Student: The target is a DUF2019 domain-containing protein from Corallococcus: MHRSISVMPPISKRSCEPMSVSPGLAAARSRESPTTRSIWIRGHSMKHESVKQASIPELAAAFEKAAELHGQASIEGKHRAANAQYANLSAAGRELRTRGEDGRSALTQLLRSSNPRVRLWAASHALDFAPELAEAELEHLAQGPAGLVRLDAEMTLSEWRAHTRSD

The starting minibinder has 89 residues: MPRYFERYVKAYFIWYDAMLLAQGKITVEQAQKEIEKELGRKSEKIDKAIEELKKEIDKAKSEEEKIELVQKYYVKIVKIVVEEEAEMQ

Where do they meet?

Tutor: Binder helix 1 lies against target Met155, Thr156 and Glu159. Helix 2 reaches the target's His70 to His79 stretch and Asp152, while helix 5 covers target Ala146, Arg150 and Leu151. All structures and binding outcomes here are computed, not measured.

Student: Binder Phe5 touches target Thr156, and binder Tyr16 touches target Glu76, Gly77 and His79. Is predicted binding diminished in the Phe5Tyr/Tyr16Arg variant?

Tutor: Yes, diminished. No reliable pose emerges, so the new contacts are unknown. Either the added hydroxyl or the exchange of a ring for a charge could be responsible.

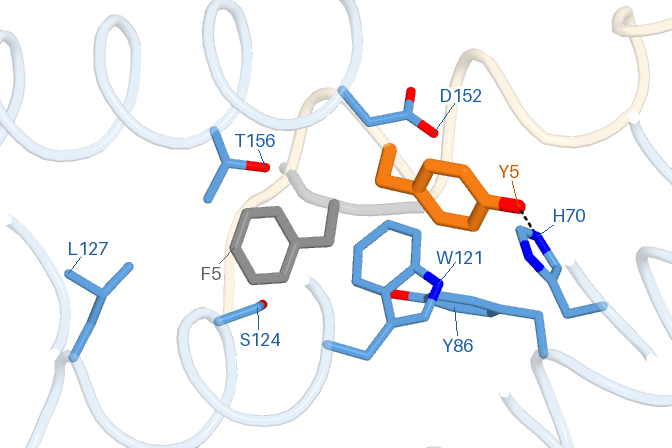
Phe5Tyr is shown with the old side chain gray, the new one orange, and target residues including Trp121 and Thr156 blue. The close-ups each come from a single predicted structure, whose polar contacts are dashed; the text counts only contacts that most of the models share.

Student: Is Tyr16Phe alone, at that same patch, a predicted gain-of-affinity replacement?

Tutor: No, it reduces predicted affinity. Phe16 keeps target Gly77 but loses Glu76 and His79, suggesting that the hydroxyl helps seat the ring against this polar stretch.

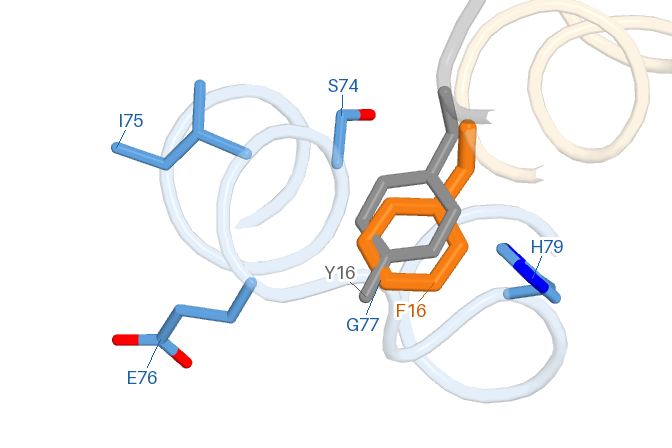
Tyr16Phe is shown with target Glu76, Gly77 and His79.

Student: Binder Glu64 has no consistent target contact. Tell me plainly whether Glu64Gln helps or harms modelled binding.

Tutor: Neither, really, so the parent sequence stays. Gln64 only grazes target Ala146, and its charge probably matters little at this edge.

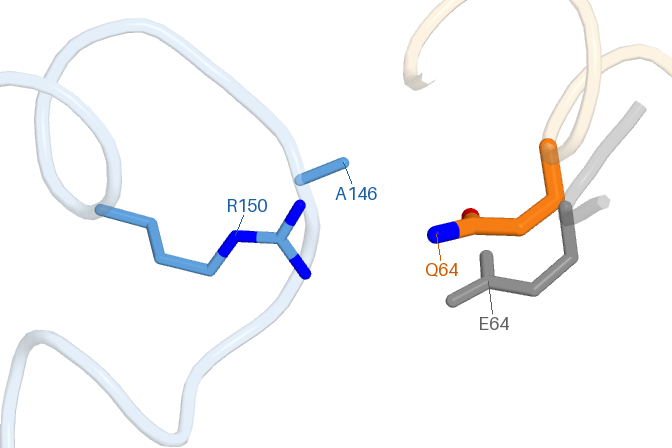
Glu64Gln is shown with target Ala146 and Arg150.

Student: Binder Phe13 rests against target His79. Does the Phe13His variant lose or gain affinity relative to the parent sequence?

Tutor: It loses predicted affinity. His13 still meets target His79 in a shifted pose, but the smaller, more polar ring may pack less well.

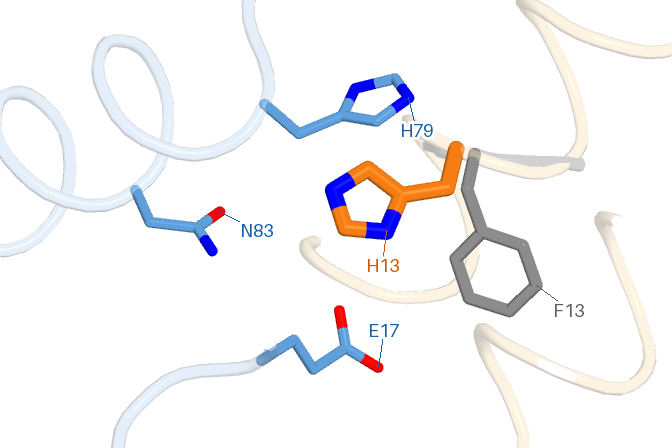
Phe13His is shown with target His79 and Asn83, the old binder overlaid on the new pose.

Student: Binder Lys10 has no regular partner, and binder Gln71 touches target Leu151. Is binding diminished in the Lys10Gly/Gln71Met variant?

Tutor: No, predicted binding is greatly enhanced, and this becomes the parent sequence. Gly10 merely brushes target Ile5, while Met71 lies across target Ala146, Gly147, Arg150 and Leu151. Binder Tyr12 also gains a hydrogen bond to target Arg117. Flexible, nonpolar methionine plausibly fits its patch better than an amide, although the two replacements cannot be credited separately.

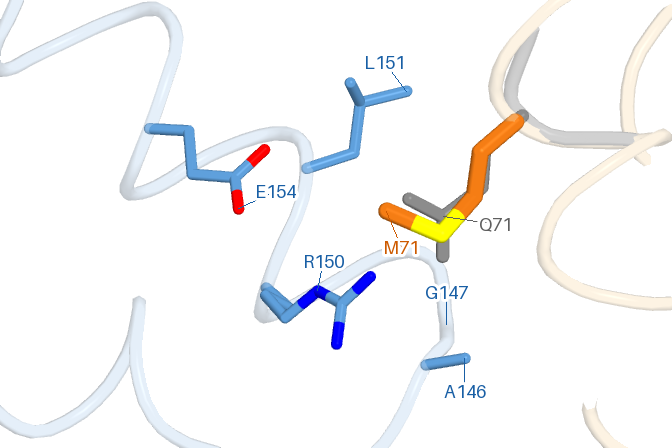
Gln71Met is shown with target Ala146, Gly147, Arg150 and Leu151, the old binder overlaid on the new pose.

Student: Binder Glu64 now grazes target Ala146, and binder Tyr74 sits on target Leu151. Is Glu64Leu/Tyr74Trp a gain-of-affinity change?

Tutor: No, it sharply reduces predicted affinity and leaves no trustworthy pose. Tryptophan may be too bulky there, but Leu64 could also contribute.

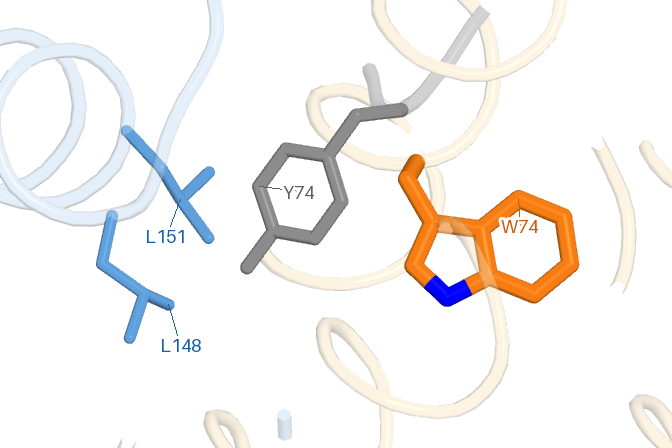
Tyr74Trp is shown with target Leu148 and Leu151.

Student: Binder Met71 covers target Ala146, Gly147, Arg150 and Leu151. Does Met71His help or harm?

Tutor: It harms predicted binding. His71 loses target Arg150, and binder Val75 slips off target Leu151. A rigid polar ring probably follows this surface less well than methionine.

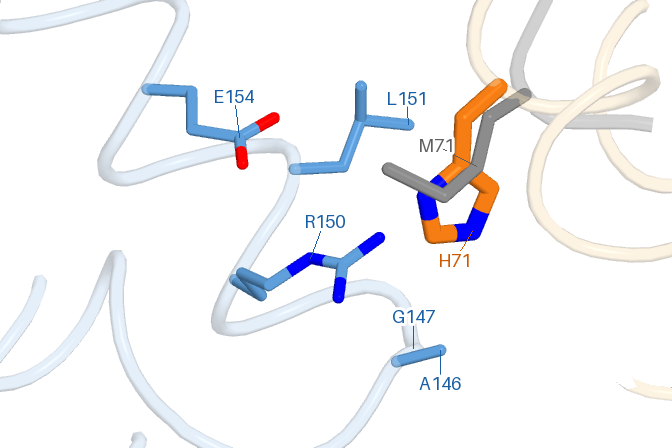
Met71His is shown with target Ala146, Arg150 and Leu151.

Student: Binder Tyr12 touches target His70, Ser74 and Leu148 and hydrogen-bonds to Arg117 and Asp152. With Met71 also replaced on its patch, does Tyr12Glu/Met71Ile lose or gain affinity?

Tutor: It loses a great deal of predicted affinity, and its placement is uncertain. Glutamate might repel target Asp152, and branched isoleucine might fit poorly, but their effects are entangled.

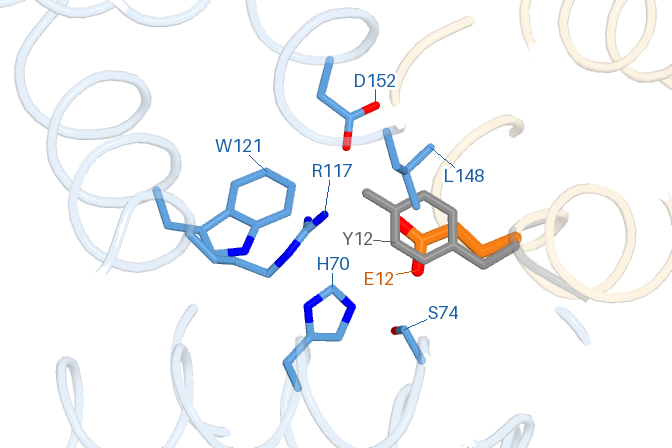
Tyr12Glu is shown with target Arg117 and Asp152, the variant overlaid on the earlier pose.

Student: Binder Tyr4 touches target Met155 and Glu159, and binder Tyr74 touches target Leu151. Is binding diminished in Tyr4His/Tyr74Glu?

Tutor: Yes, predicted binding is diminished. His4 finds no lasting contact, Glu74 stays against target Leu151, and binder Phe13 and Tyr16 leave target His79. Lost packing at position 4 or a charge beside leucine could each be costly.

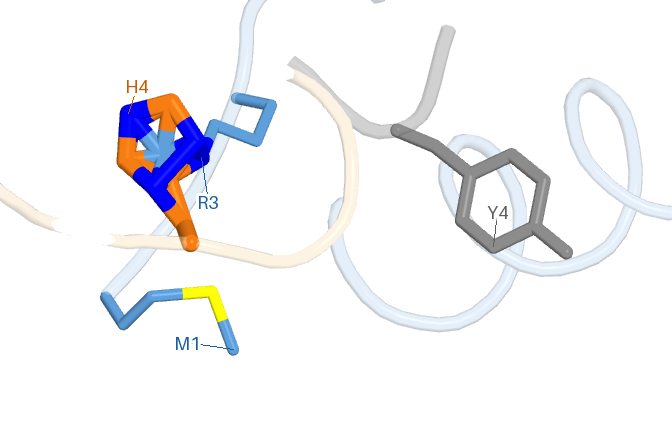
Tyr4His is shown with target Met1 and Arg3, the old binder overlaid on the new pose.

Student: Tyr12Ser removes the side chain that hydrogen-bonds to target Arg117 and Asp152. Is it a gain-of-affinity replacement?

Tutor: No, predicted affinity is about unchanged, and the parent sequence stays. Ser12 touches target Ser74 and His79, while binder Glu38 gains a hydrogen bond to that histidine. These contacts may offset the loss of tyrosine.

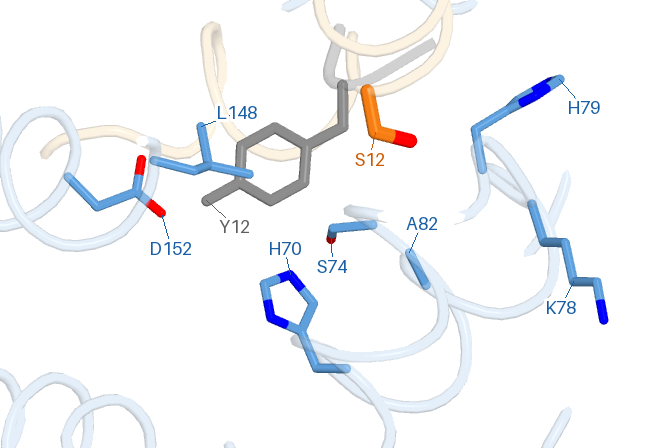
Tyr12Ser is shown with target Ser74, His79 and Asp152.

Student: Binder Phe13 meets target His79, and binder Ile67 meets target Ala146. Tell me plainly whether Phe13Ile/Ile67Val helps or harms.

Tutor: It harms modelled binding. Both keep their partners, but the pose moves and binder Tyr12 loses its bond to target Arg117. Either smaller side chain may fill its space less well.

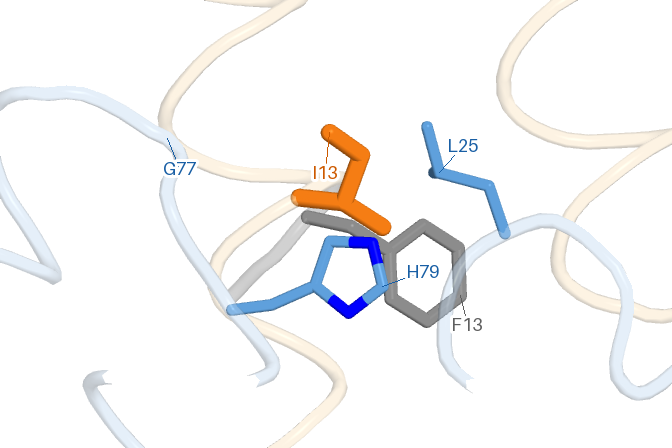
Phe13Ile is shown with target Gly77 and His79, the old binder overlaid on the new pose.

Student: Binder Tyr16 lies along target Ile75, Glu76, Gly77 and His79, with binder Ile67 on target Ala146. Does Tyr16Leu/Ile67Met lose or gain affinity?

Tutor: It loses heavily in the prediction. Met67 adds target Gly147, but Leu16 retains only target Gly77. That echoes Tyr16Phe and suggests the missing tyrosine matters, without clearing Met67.

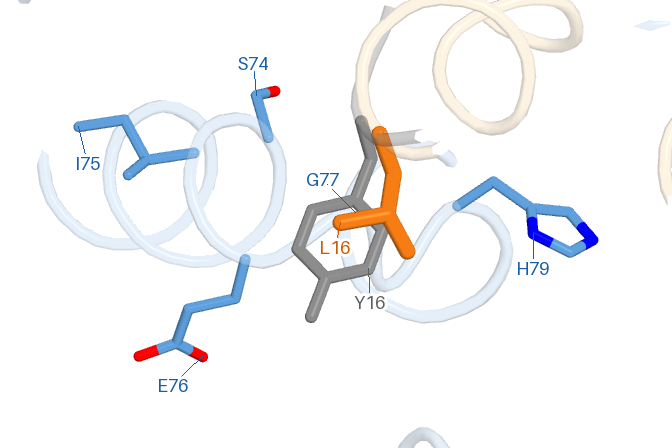
Tyr16Leu is shown with target Ile75, Glu76, Gly77 and His79.

Student: Binder Glu6 brushes target Ile5 and Tyr86, while binder Glu68 touches target Ala146 and forms a salt bridge with Arg150. Is binding diminished in Glu6Ile/Glu68Val?

Tutor: No, predicted binding is about the same, and neither replacement is kept. Ile6 skims target Tyr86, and Val68 skims target Ala146 and Arg150. The salt bridge appears dispensable, unless Ile6 compensates.

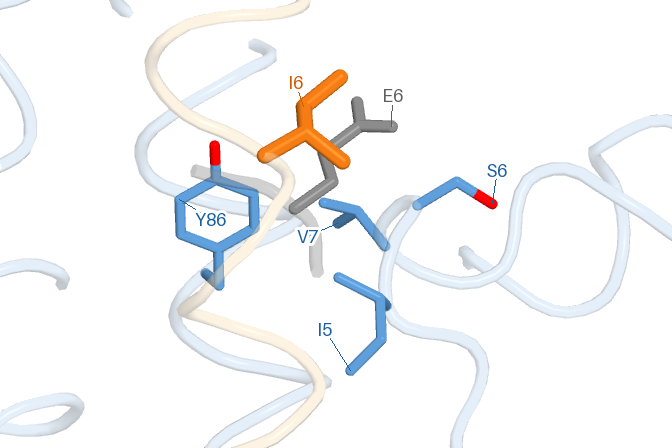
Glu6Ile is shown with target Ile5 and Tyr86.

Student: Binder Tyr74 rests on target Leu151. Is Tyr74Phe a gain-of-affinity replacement?

Tutor: Yes, predicted affinity improves, and this becomes the parent sequence. Phe74 keeps that contact, and the adjusted pose adds contacts with target Ile39, Trp40 and Ile41. A ring without a hydroxyl may suit leucine better, though the local contact alone does not explain the gain.

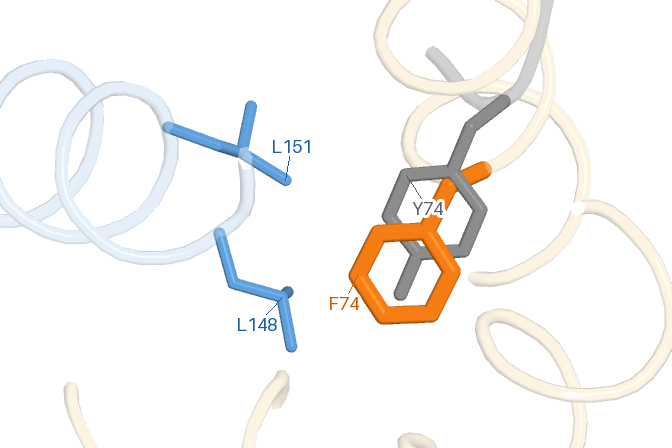
Tyr74Phe is shown with target Leu148 and Leu151.

Student: Binder Met71 now touches target Ala146, Arg150 and Leu151. Does Met71Glu help or harm?

Tutor: It harms predicted binding. Glu71 forms a salt bridge with target Arg150 and a hydrogen bond to the Gly147 backbone. However, binder Glu68 loses its own bridge to that arginine, and both binder residues leave target Ala146. The variant seems to trade one bridge for another while giving up packing.

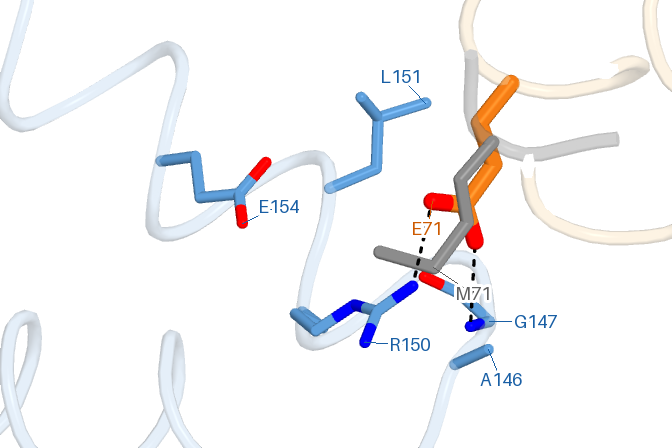
Met71Glu is shown with target Ala146, Gly147 and Arg150.

Student: Binder Tyr12 touches target His70, Ser74 and Leu148 and hydrogen-bonds to Asp152. Does Tyr12Arg lose or gain affinity relative to the parent sequence?

Tutor: It gains predicted affinity and is carried forward. Arg12 keeps target Ser74 and Leu148 and forms a salt bridge with Asp152. Complementary charge is a likely reason, although the binder also adopts a different pose.

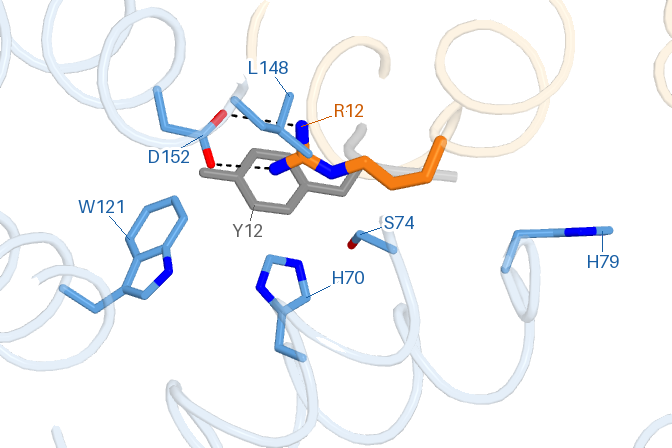
Tyr12Arg is shown with target Ser74, Leu148 and Asp152.

Student: Which design comes out best overall?

Tutor: Lys10Gly/Tyr12Arg/Gln71Met/Tyr74Phe, which has a confidently modelled interface and is predicted to bind far better than the starting design: MPRYFERYVGARFIWYDAMLLAQGKITVEQAQKEIEKELGRKSEKIDKAIEELKKEIDKAKSEEEKIELVMKYFVKIVKIVVEEEAEMQ

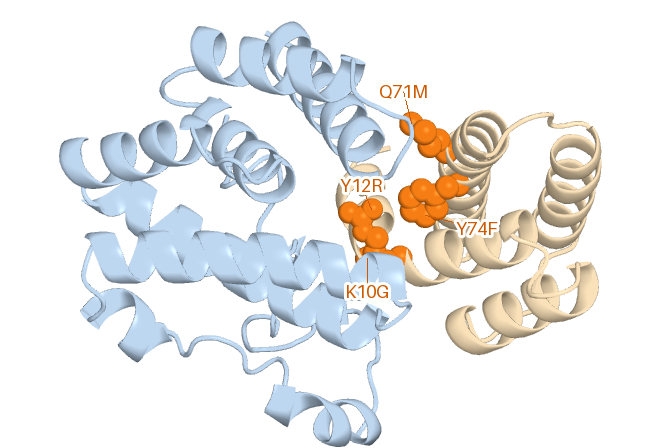
The final complex has the target pale blue and the binder pale orange, with side chains that differ from the start as orange spheres.

Student: What does this target want from a binder?

Tutor: The predictions favor nonpolar packing from helix 5, with flexible Met71 across target Ala146 to Leu151 and Phe74 on Leu151. On helix 2, they favor Arg12 opposite target Asp152, Phe13 against target His79, and Tyr16 beside target Glu76 and Gly77. A tyrosine hydroxyl is thus preferred at the polar patch but better removed beside leucine. Binder Phe5 and Tyr8 add aromatic contacts around target Met155, though their individual value is unresolved, as is that of Gly10.

They disfavor histidine or glutamate at binder position 71, histidine at 13, and giving up tyrosine at 16. Glutamate at 12 or 74 and tryptophan at 74 are suspect, but only from paired replacements. The charges at binder positions 6, 64 and 68 seem to matter little, and a new salt bridge looks most useful when the packing around it survives.